# Designing a minibinder against a putative gamma-glutamylcyclotransferase

The target is a putative gamma-glutamylcyclotransferase from Actinomycetes.

Target sequence: MSSAEAERAVPLFVYGTLLFPEVVRALIGRVPEVGPATVTGWRAARLRGRLYPGLVPTAEADGPDRATAGLVLLGLAARERAILDAFEGEAYETRPLLLTDGLPAMAYLWRDLAEAMPENWDARVFADRHLTDYALRCATWRAGLADPAP

Starting binder sequence: MSDKRLLNLYLTYLKVAGQIPILGKEYGKILRKKGKEYYKEVKKRFSKKTIKKLIKKAKRIIKKNQ

Computed backbone of the complex, before any changes:
């Protein structure tokens, strides 16, 4: 198994817009199995000028107990993971993190820390104000993606 | 599964539980089912006092991260 295949075999930790089944279904066509997950040392930050967050390191002043709660997406096929990777794009780095329960998971880390705002992203505000339109954007993006050849 | 790992899984579920209402019916159903399963196992292995302490710890962490 190649390193890329091994990375795709581990669960995907999600903390932002992929928390929502409306978004995930729009991108990969189904709602995968999920489990609860938490990481320490990282926060889901608001990003300047964007509706979606980025996972960035916590500040030293926040202490070692600073944590972000989210989900792991389980049982993703390689093609499904590739779609999510393409959707998130080059602004995120995909890396393994250790979950608080001791298991590894891949996560999308925001590259440009200068764009991270001091406040954390609020999933409730996103769900209330932006989720429906954002899921439509995801579906439109997915429909424009070339279908794989038979 | 070890007692320590079960407690860590249950604590993790408690930290996420505040998000369940906004995650919709599909993920809410899955996560509540897992939470019930974890709680059933936790009750078998740990005292009410230990469980109460764990719940208090999770609530503090949730407040701290708001």
């Amino acid at each position: 198994m190649s390193s890329a295949e091994a990375e795709r075999a581990v669960p995907l930790f999600v903390y932002g817009t992929l928390l929502f089944p409306e978004v995930v279904r729009a991108l990969i066509g189904r709602v995968p199995e999920v489990g609860p997950a938490t990481v320490t040392g990282w926060r889901a930050a608001r990003l300047r000028g964007r509706l979606y967050p980025g996972l960035v390191p916590t500040a030293e002043a926040d202490g070692p107990d600073r944590a972000t709660a989210g989900l792991v997406l389980l049982g993703l096929a390689a093609r499904e993971r590739a779609i999510l990777d393409a959707f998130e794009g080059e602004a995120y780095e995909t890396r393994p993190l250790l979950l608080t329960d001791g298991l590894p998971a891949m996560a999308y880390l925001w590259r440009d820390l200068a764009e991270a705002m001091p406040e954390n992203w609020d999933a409730r505000v996103f769900a209330d104000r932006h989720l429906t339109d954002y899921a439509l954007r995801c579906a439109t993006w997915r429909a424009g993606l070339a279908d794989p050849a038979p | 599964m070890s007692d320590k790992r079960l407690l860590n899984l249950y604590l993790t579920y408690l930290k996420v539980a505040g998000q369940i209402p906004i995650l919709g019916k599909e993920y809410g159903k899955i996560l509540r089912k897992k939470g019930k399963e974890y709680y059933k196992e936790v009750k078998k292995r740990f005292s009410k006092k230990t469980i109460k302490k764990l719940i208090k710890k999770a609530k503090r962490i949730i407040k701290k991260n708001q």

All structures and outcomes here are computed predictions rather than measurements, and real binding may differ.

## 1. p.Glu26Leu

Does p.Glu26Leu in the starting binder improve binding, or is it a liability?

Neither; it is predicted to be neutral. In the binder's second helix, Glu26 forms a salt bridge with target Arg25 and rests against target Val31. Leucine keeps only the Val31 contact, which suggests that the bridge is dispensable. The starting design remains the current lead.

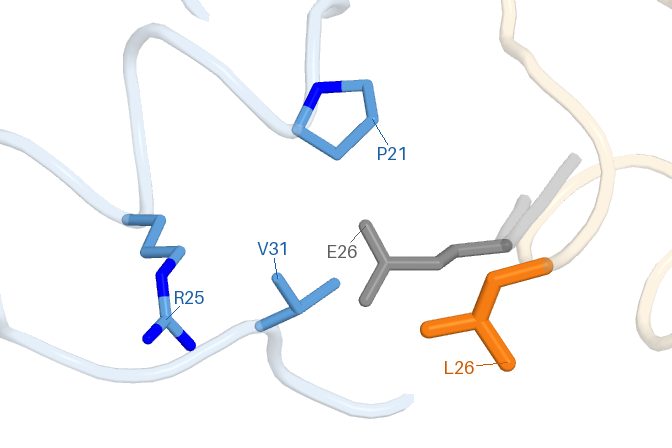
The p.Glu26Leu site, with the old side chain in gray, the new one in orange, and target Pro21, Arg25 and Val31 in blue. These views use one predicted model apiece and draw its polar contacts as dashes; the text follows the consensus of the predictions, so the two can differ.

## 2. p.Glu26Ile

Would ordering p.Glu26Ile give me a better binder than I have now?

No, the prediction is for an equivalent binder, so Glu26 stays. Like leucine, isoleucine gives up the bridge to target Arg25 while still touching target Val31. Either nonpolar shape appears acceptable here.

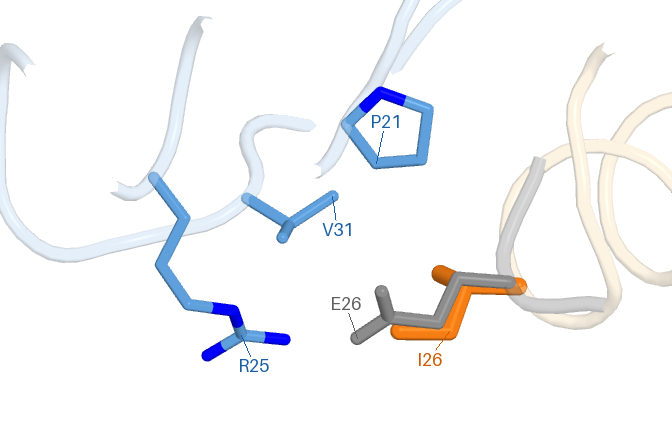
The p.Glu26Ile change beside target Pro21, Arg25 and Val31.

## 3. p.Ile30Tyr

Does p.Ile30Tyr weaken the interaction between binder and target?

No, the modelled interaction is essentially unaffected. Ile30, in the binder's second helix, touches target Val34, and the larger tyrosine also reaches Pro32 and Glu33. Meanwhile, binder Lys34 loses its salt bridge to target Glu33 and shifts from target Gly35 to Pro36. Gains and losses may cancel, and the change is not kept.

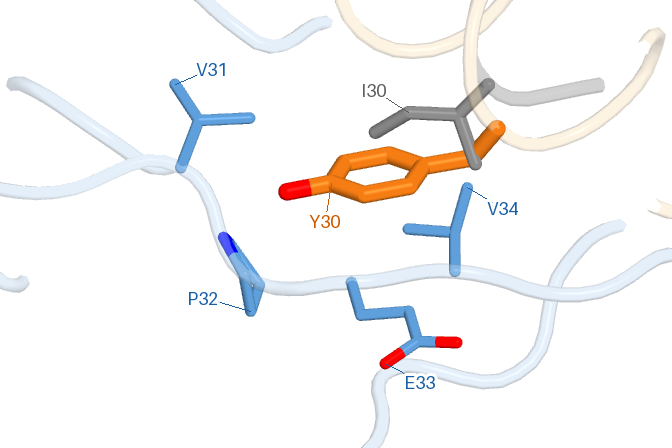
The p.Ile30Tyr change with target Val31, Pro32, Glu33 and Val34.

## 4. p.Asn65Glu

Does p.Asn65Glu help binding or hinder it?

Neither; predicted binding is about the same, and the current lead stands. Near the end of the binder's third helix, Asn65 hydrogen-bonds to target Arg66 and the backbone of Ala67. Glutamate only grazes Ala67. New hydrogen bonds, from binder Asn8 to the target's Thr100 backbone and from binder Thr12 to target Thr38, may compensate.

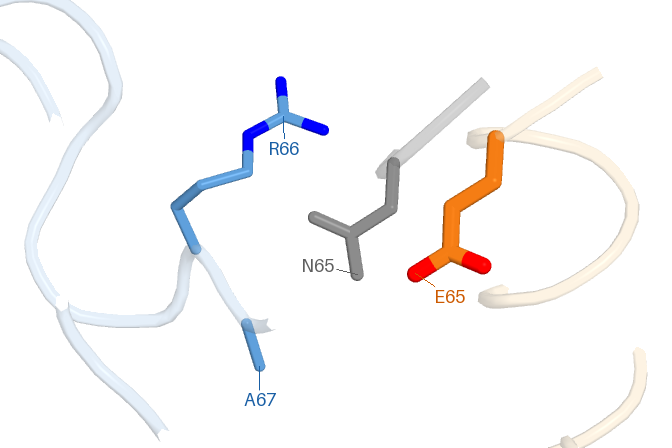
The p.Asn65Glu change near target Arg66 and Ala67.

## 5. p.Arg5Glu

Would p.Arg5Glu give me a better binder than the current lead?

No, a far worse binder is predicted, so Arg5 stays. From the binder's first helix, it hydrogen-bonds to the backbone of target Asp101 and lies against Leu103. The glutamate design has no reliable placement on the target. Repulsion from the acidic Asp101 is a plausible cause.

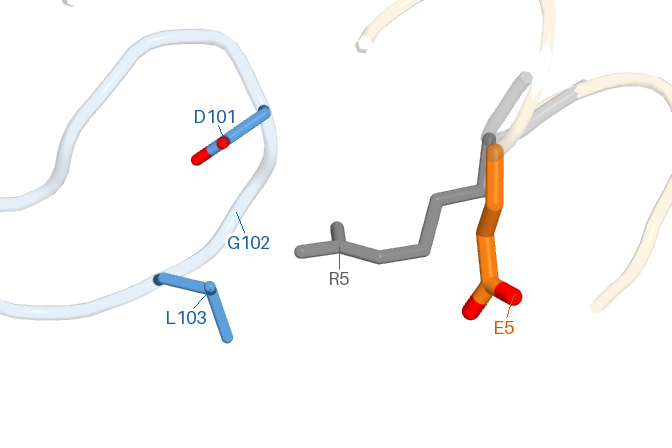
The p.Arg5Glu design laid onto the earlier pose, with target Asp101, Gly102 and Leu103.

## 6. p.Val16His

Does p.Val16His weaken the interaction?

Yes, it is expected to weaken it, and the change is dropped. Val16, in the binder's first helix, makes a nonpolar contact with target Pro36. Histidine is larger and more polar and may fit poorly there, though its complex is too uncertain to show how.

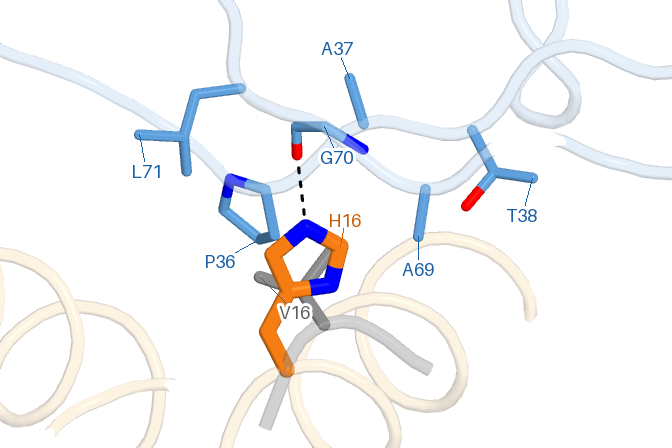
The p.Val16His change among target Pro36, Ala37, Ala69 and Leu71.

## 7. p.Gln19Met

Does p.Gln19Met improve binding, or is it a liability?

It greatly improves predicted binding, and this design becomes the current lead. Gln19, in the binder's first helix, only brushes target Ala69, Gly70 and Arg124. Methionine settles against Ala69 and Gly70, while binder Ile22 gains a contact with target Ala127. A flexible, nonpolar side chain probably suits this patch better than an amide, which needs hydrogen-bond partners when buried.

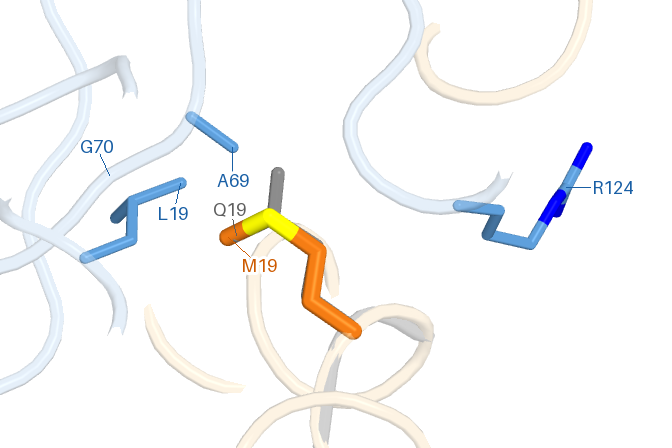
The p.Gln19Met change with target Leu19, Ala69, Gly70 and Arg124.

## 8. p.Leu31Lys + p.Lys64Gln

Would ordering p.Leu31Lys + p.Lys64Gln give me a better binder?

No, the expected result is a much worse binder, and neither change is kept. Leu31, in the binder's second helix, covers target Gly35, Pro36 and Leu71, while the backbone of binder Lys64, in the third, hydrogen-bonds to target Arg66. The new design cannot be placed with confidence. Putting a charge on the nonpolar patch is the likelier problem, but the two changes are not tested separately.

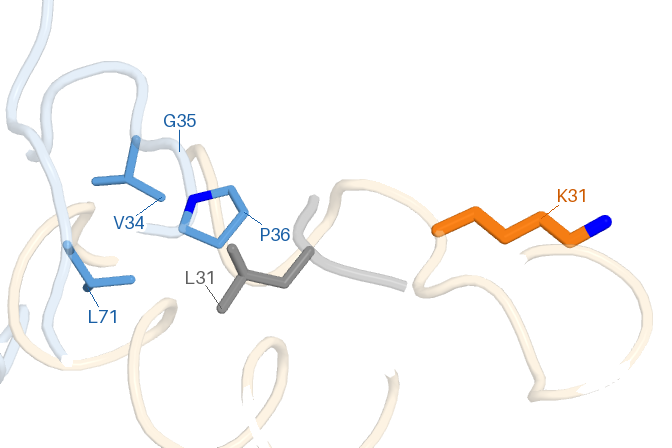
The p.Leu31Lys change laid onto the earlier pose, with target Val34, Gly35, Pro36 and Leu71.

## 9. p.Met19Ser

Does p.Met19Ser loosen the binder's hold on the target?

Yes, the computed interaction weakens, so Met19 stays. Where methionine meets target Ala69 and Gly70, serine scarcely reaches Ala69. Binder Val16 and Ile20 gain contacts, but others disappear, including the hydrogen bond from binder Thr12 to target Thr100. Both serine and glutamine fare worse than methionine, suggesting that this position benefits from nonpolar bulk.

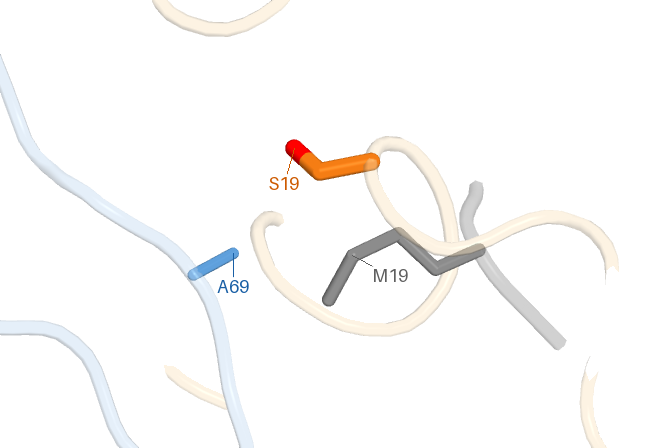
The p.Met19Ser change near target Ala69, with the old binder laid onto the new pose.

## 10. p.Val16Leu + p.Ile22Asp

Is p.Val16Leu + p.Ile22Asp an improvement or a liability?

It is predicted to be a serious liability and is discarded. In the binder's first helix, Val16 touches target Pro36, and Ile22 lies against target Phe20, Ala123, Arg124 and Ala127. No dependable complex emerges after the changes. Aspartate may be costly to bury on that largely nonpolar surface, or leucine may crowd its site; the pair leaves this unresolved.

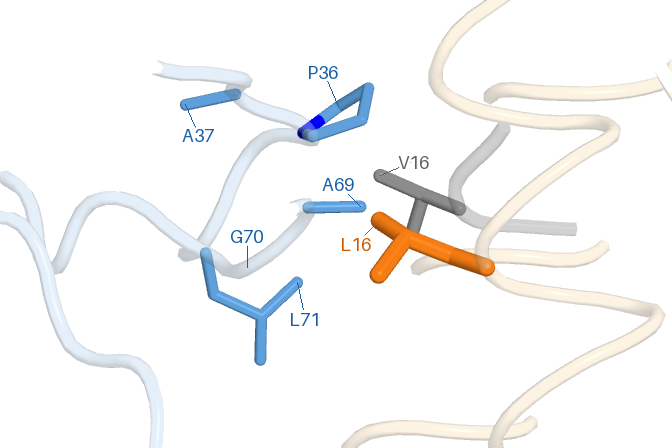
The p.Val16Leu change among target Pro36, Ala37, Ala69 and Leu71.

## 11. p.Thr12Asp + p.Ile22Val

Would ordering p.Thr12Asp + p.Ile22Val give me a better binder than I have now?

Yes, a better binder is predicted, and both changes join Met19 in the current lead. In the binder's first helix, Asp12 keeps threonine's contacts with target Pro36, Ala37 and Thr100 and adds a hydrogen bond to Thr38. A short carboxylate is well suited to accepting such bonds. The smaller binder Val22 retains only target Arg124 from isoleucine's partners.

Elsewhere, binder Arg5 trades its hydrogen bond to the backbone of target Asp101 for a salt bridge. Binder Lys15 and Val16 reach target Ala69, while binder Met19 leaves Ala69 and Gly70. The added polar contacts may explain the gain, but neither change can be credited alone.

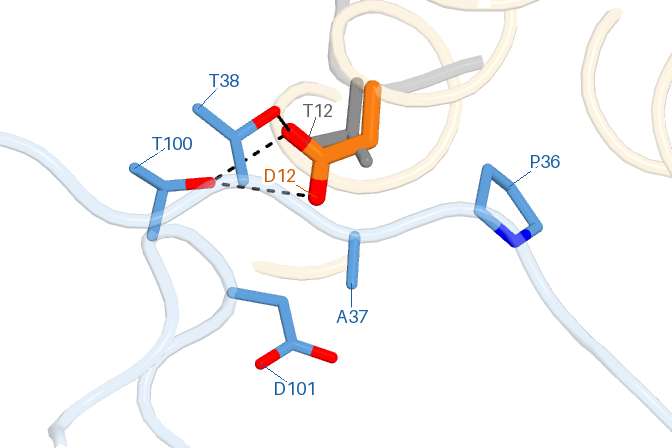
The p.Thr12Asp change with target Pro36, Ala37, Thr38, Thr100 and Asp101.

## 12. p.Leu31Tyr

Does p.Leu31Tyr weaken the interaction between binder and target?

Yes, it sharply weakens the modelled interaction, so Leu31 stays. Tyrosine keeps leucine's contacts with target Val34, Gly35 and Leu71 and adds Pro36. However, binder Arg5 loses its salt bridge to target Asp101, and binder Asn8 and Val16 lose links to target Thr100 and Ala69, respectively. The bulky ring may shift the neighboring first helix out of position.

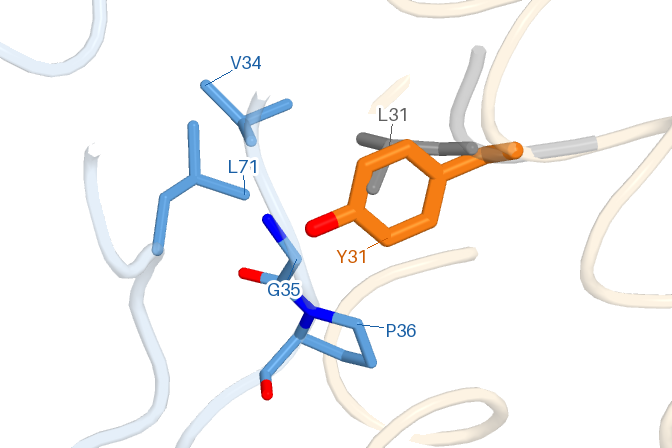
The p.Leu31Tyr change beside target Val34, Gly35, Pro36 and Leu71.

## 13. p.Asp12Arg + p.Lys64Ile

Does p.Asp12Arg + p.Lys64Ile improve binding, or is it a liability?

It is a major liability in the prediction, and the current lead stands. Binder Arg12 reaches target Leu99 and forms a salt bridge with Asp101, but lacks aspartate's hydrogen bond to Thr38. Binder Leu9 and Tyr13 lose their respective contacts with target Asp101 and Pro36. Binder Ile64 preserves the backbone bond to target Arg66, so suspicion falls on the long arginine, although its effect is not isolated.

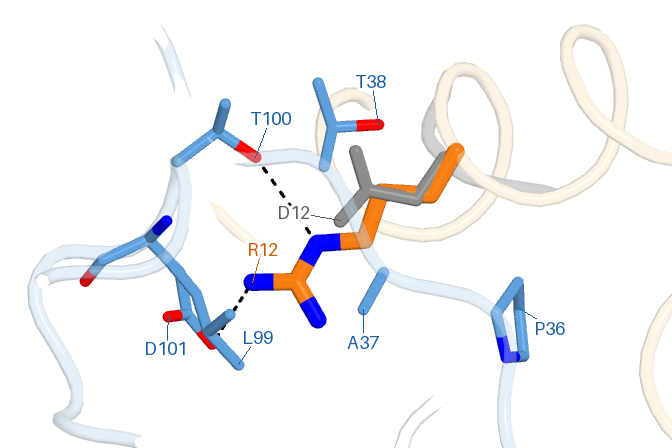
The p.Asp12Arg change with target Pro36, Thr38, Leu99, Thr100 and Asp101.

## 14. p.Asp12Gln + p.Gly18Glu

Would p.Asp12Gln + p.Gly18Glu give me a better binder?

No, a far worse one is expected, and both changes are dropped. Binder Gln12 hydrogen-bonds to target Thr100, Asp101 and the Thr38 backbone, but loses aspartate's contact with Pro36. Further along the first helix, binder Gly18 makes a backbone hydrogen bond to target Arg124, whereas Glu18 finds no lasting partner. Either loss could matter, and an acid placed near an arginine evidently does not guarantee a salt bridge.

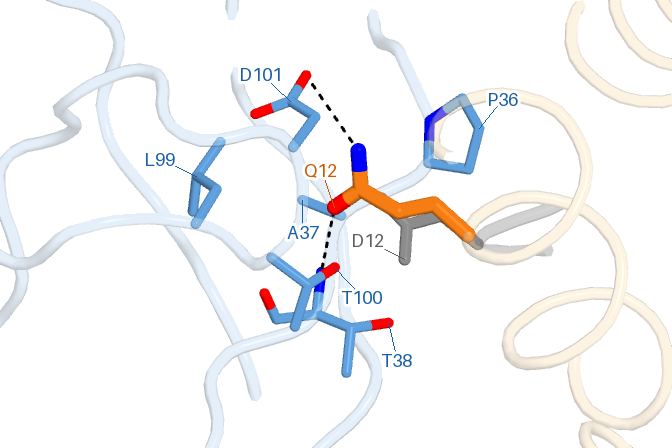
The p.Asp12Gln change with target Pro36, Ala37, Thr38, Thr100 and Asp101.

## 15. p.Ser47Pro

Does p.Ser47Pro weaken the interaction?

No, the predicted interaction tightens, and this design becomes the current lead. Position 47 lies in a binder loop, where neither residue makes sustained contact with the target. Binder Arg5 gains packing against target Asp101, but the contacts do not really explain the result. Proline may stiffen the loop and so steady the helices.

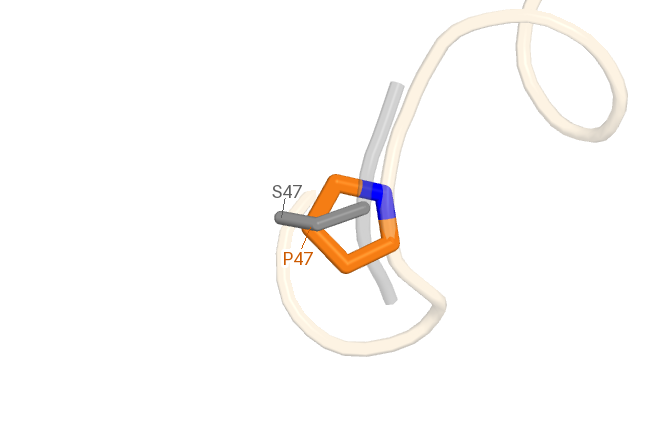
The p.Ser47Pro change, with no target residue close enough to be drawn.

## 16. p.Lys15Arg + p.Ile61Pro

Does p.Lys15Arg + p.Ile61Pro help binding or hinder it?

It hinders predicted binding and is not kept. In the binder's first helix, Arg15 touches target Thr38 and Ala69 but lacks lysine's hydrogen bond to Thr38. In its third helix, Pro61 loses isoleucine's contact with target Asp65, and binder Lys64 lets go of target Asp65 and Arg66. Proline lacks a backbone amide hydrogen and may disrupt this helix, though arginine could also contribute.

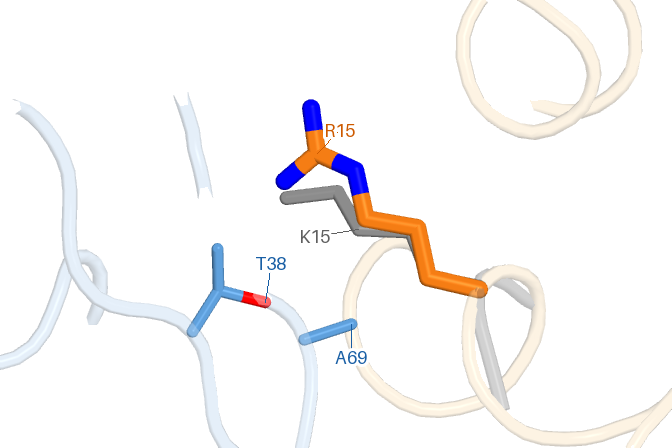
The p.Lys15Arg change beside target Thr38 and Ala69.

## 17. p.Lys15Ile

Would ordering p.Lys15Ile give me a better binder than I have now?

No, it is predicted to be equivalent, so Lys15 stays. Isoleucine keeps the contact with target Ala69 and gives up the hydrogen bond to Thr38, while binder Val16 moves from target Ala69 and Gly70 to Pro36. That bond seems dispensable, which hints that proline is the greater problem in design 16.

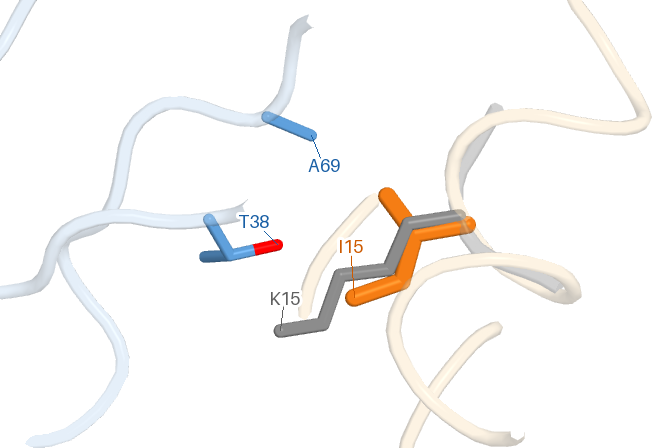
The p.Lys15Ile change beside target Thr38 and Ala69.

## What this target wants from a binder

The best overall is design 15, which carries p.Thr12Asp + p.Gln19Met + p.Ile22Val + p.Ser47Pro. It is predicted to bind far better than the starting design, with a confidently modelled interface.

Final binder sequence: MSDKRLLNLYLDYLKVAGMIPVLGKEYGKILRKKGKEYYKEVKKRFPKKTIKKLIKKAKRIIKKNQ

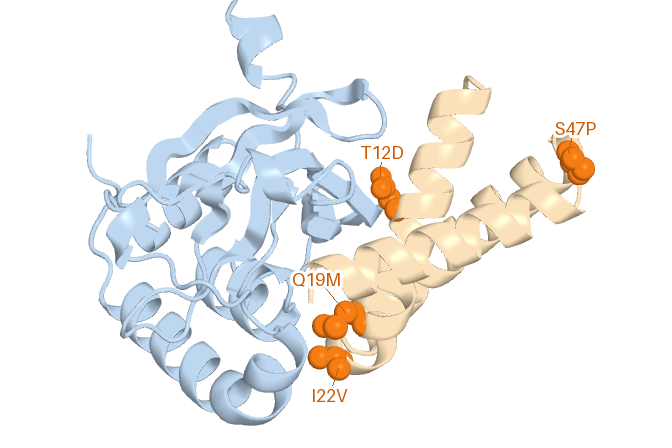
The whole final complex, with the target in pale blue, the binder in pale orange and side chains that differ from the start as orange spheres.

The predictions favor a first helix that begins with polar anchors: binder Arg5 paired with target Asp101, and a short hydrogen-bonding residue such as Asp12 between target Thr38 and Thr100. Further along, they favor nonpolar side chains. In the final complex, binder Val16 meets target Ala69 and Gly70, binder Met19 meets target Ala123 and Arg124, and binder Val22 and Leu23 meet target Phe20. Methionine at position 19 gives the largest predicted gain.

In the second helix, binder Tyr27 and Leu31 cover the nonpolar surface around target Val34 and Leu71, with leucine strongly preferred to tyrosine at position 31. The third helix rests on target Asp65 to Ala67. Binder positions 15, 26, 30 and 65 tolerate the single changes tried, and proline is favored at loop position 47.

The predictions argue against glutamate at binder position 5, histidine at 16, and serine or glutamine at 19. Less certainly, because the evidence comes from paired changes, they also disfavor charges at 22 and 31, long side chains at 12, glutamate at 18, and proline within the third helix.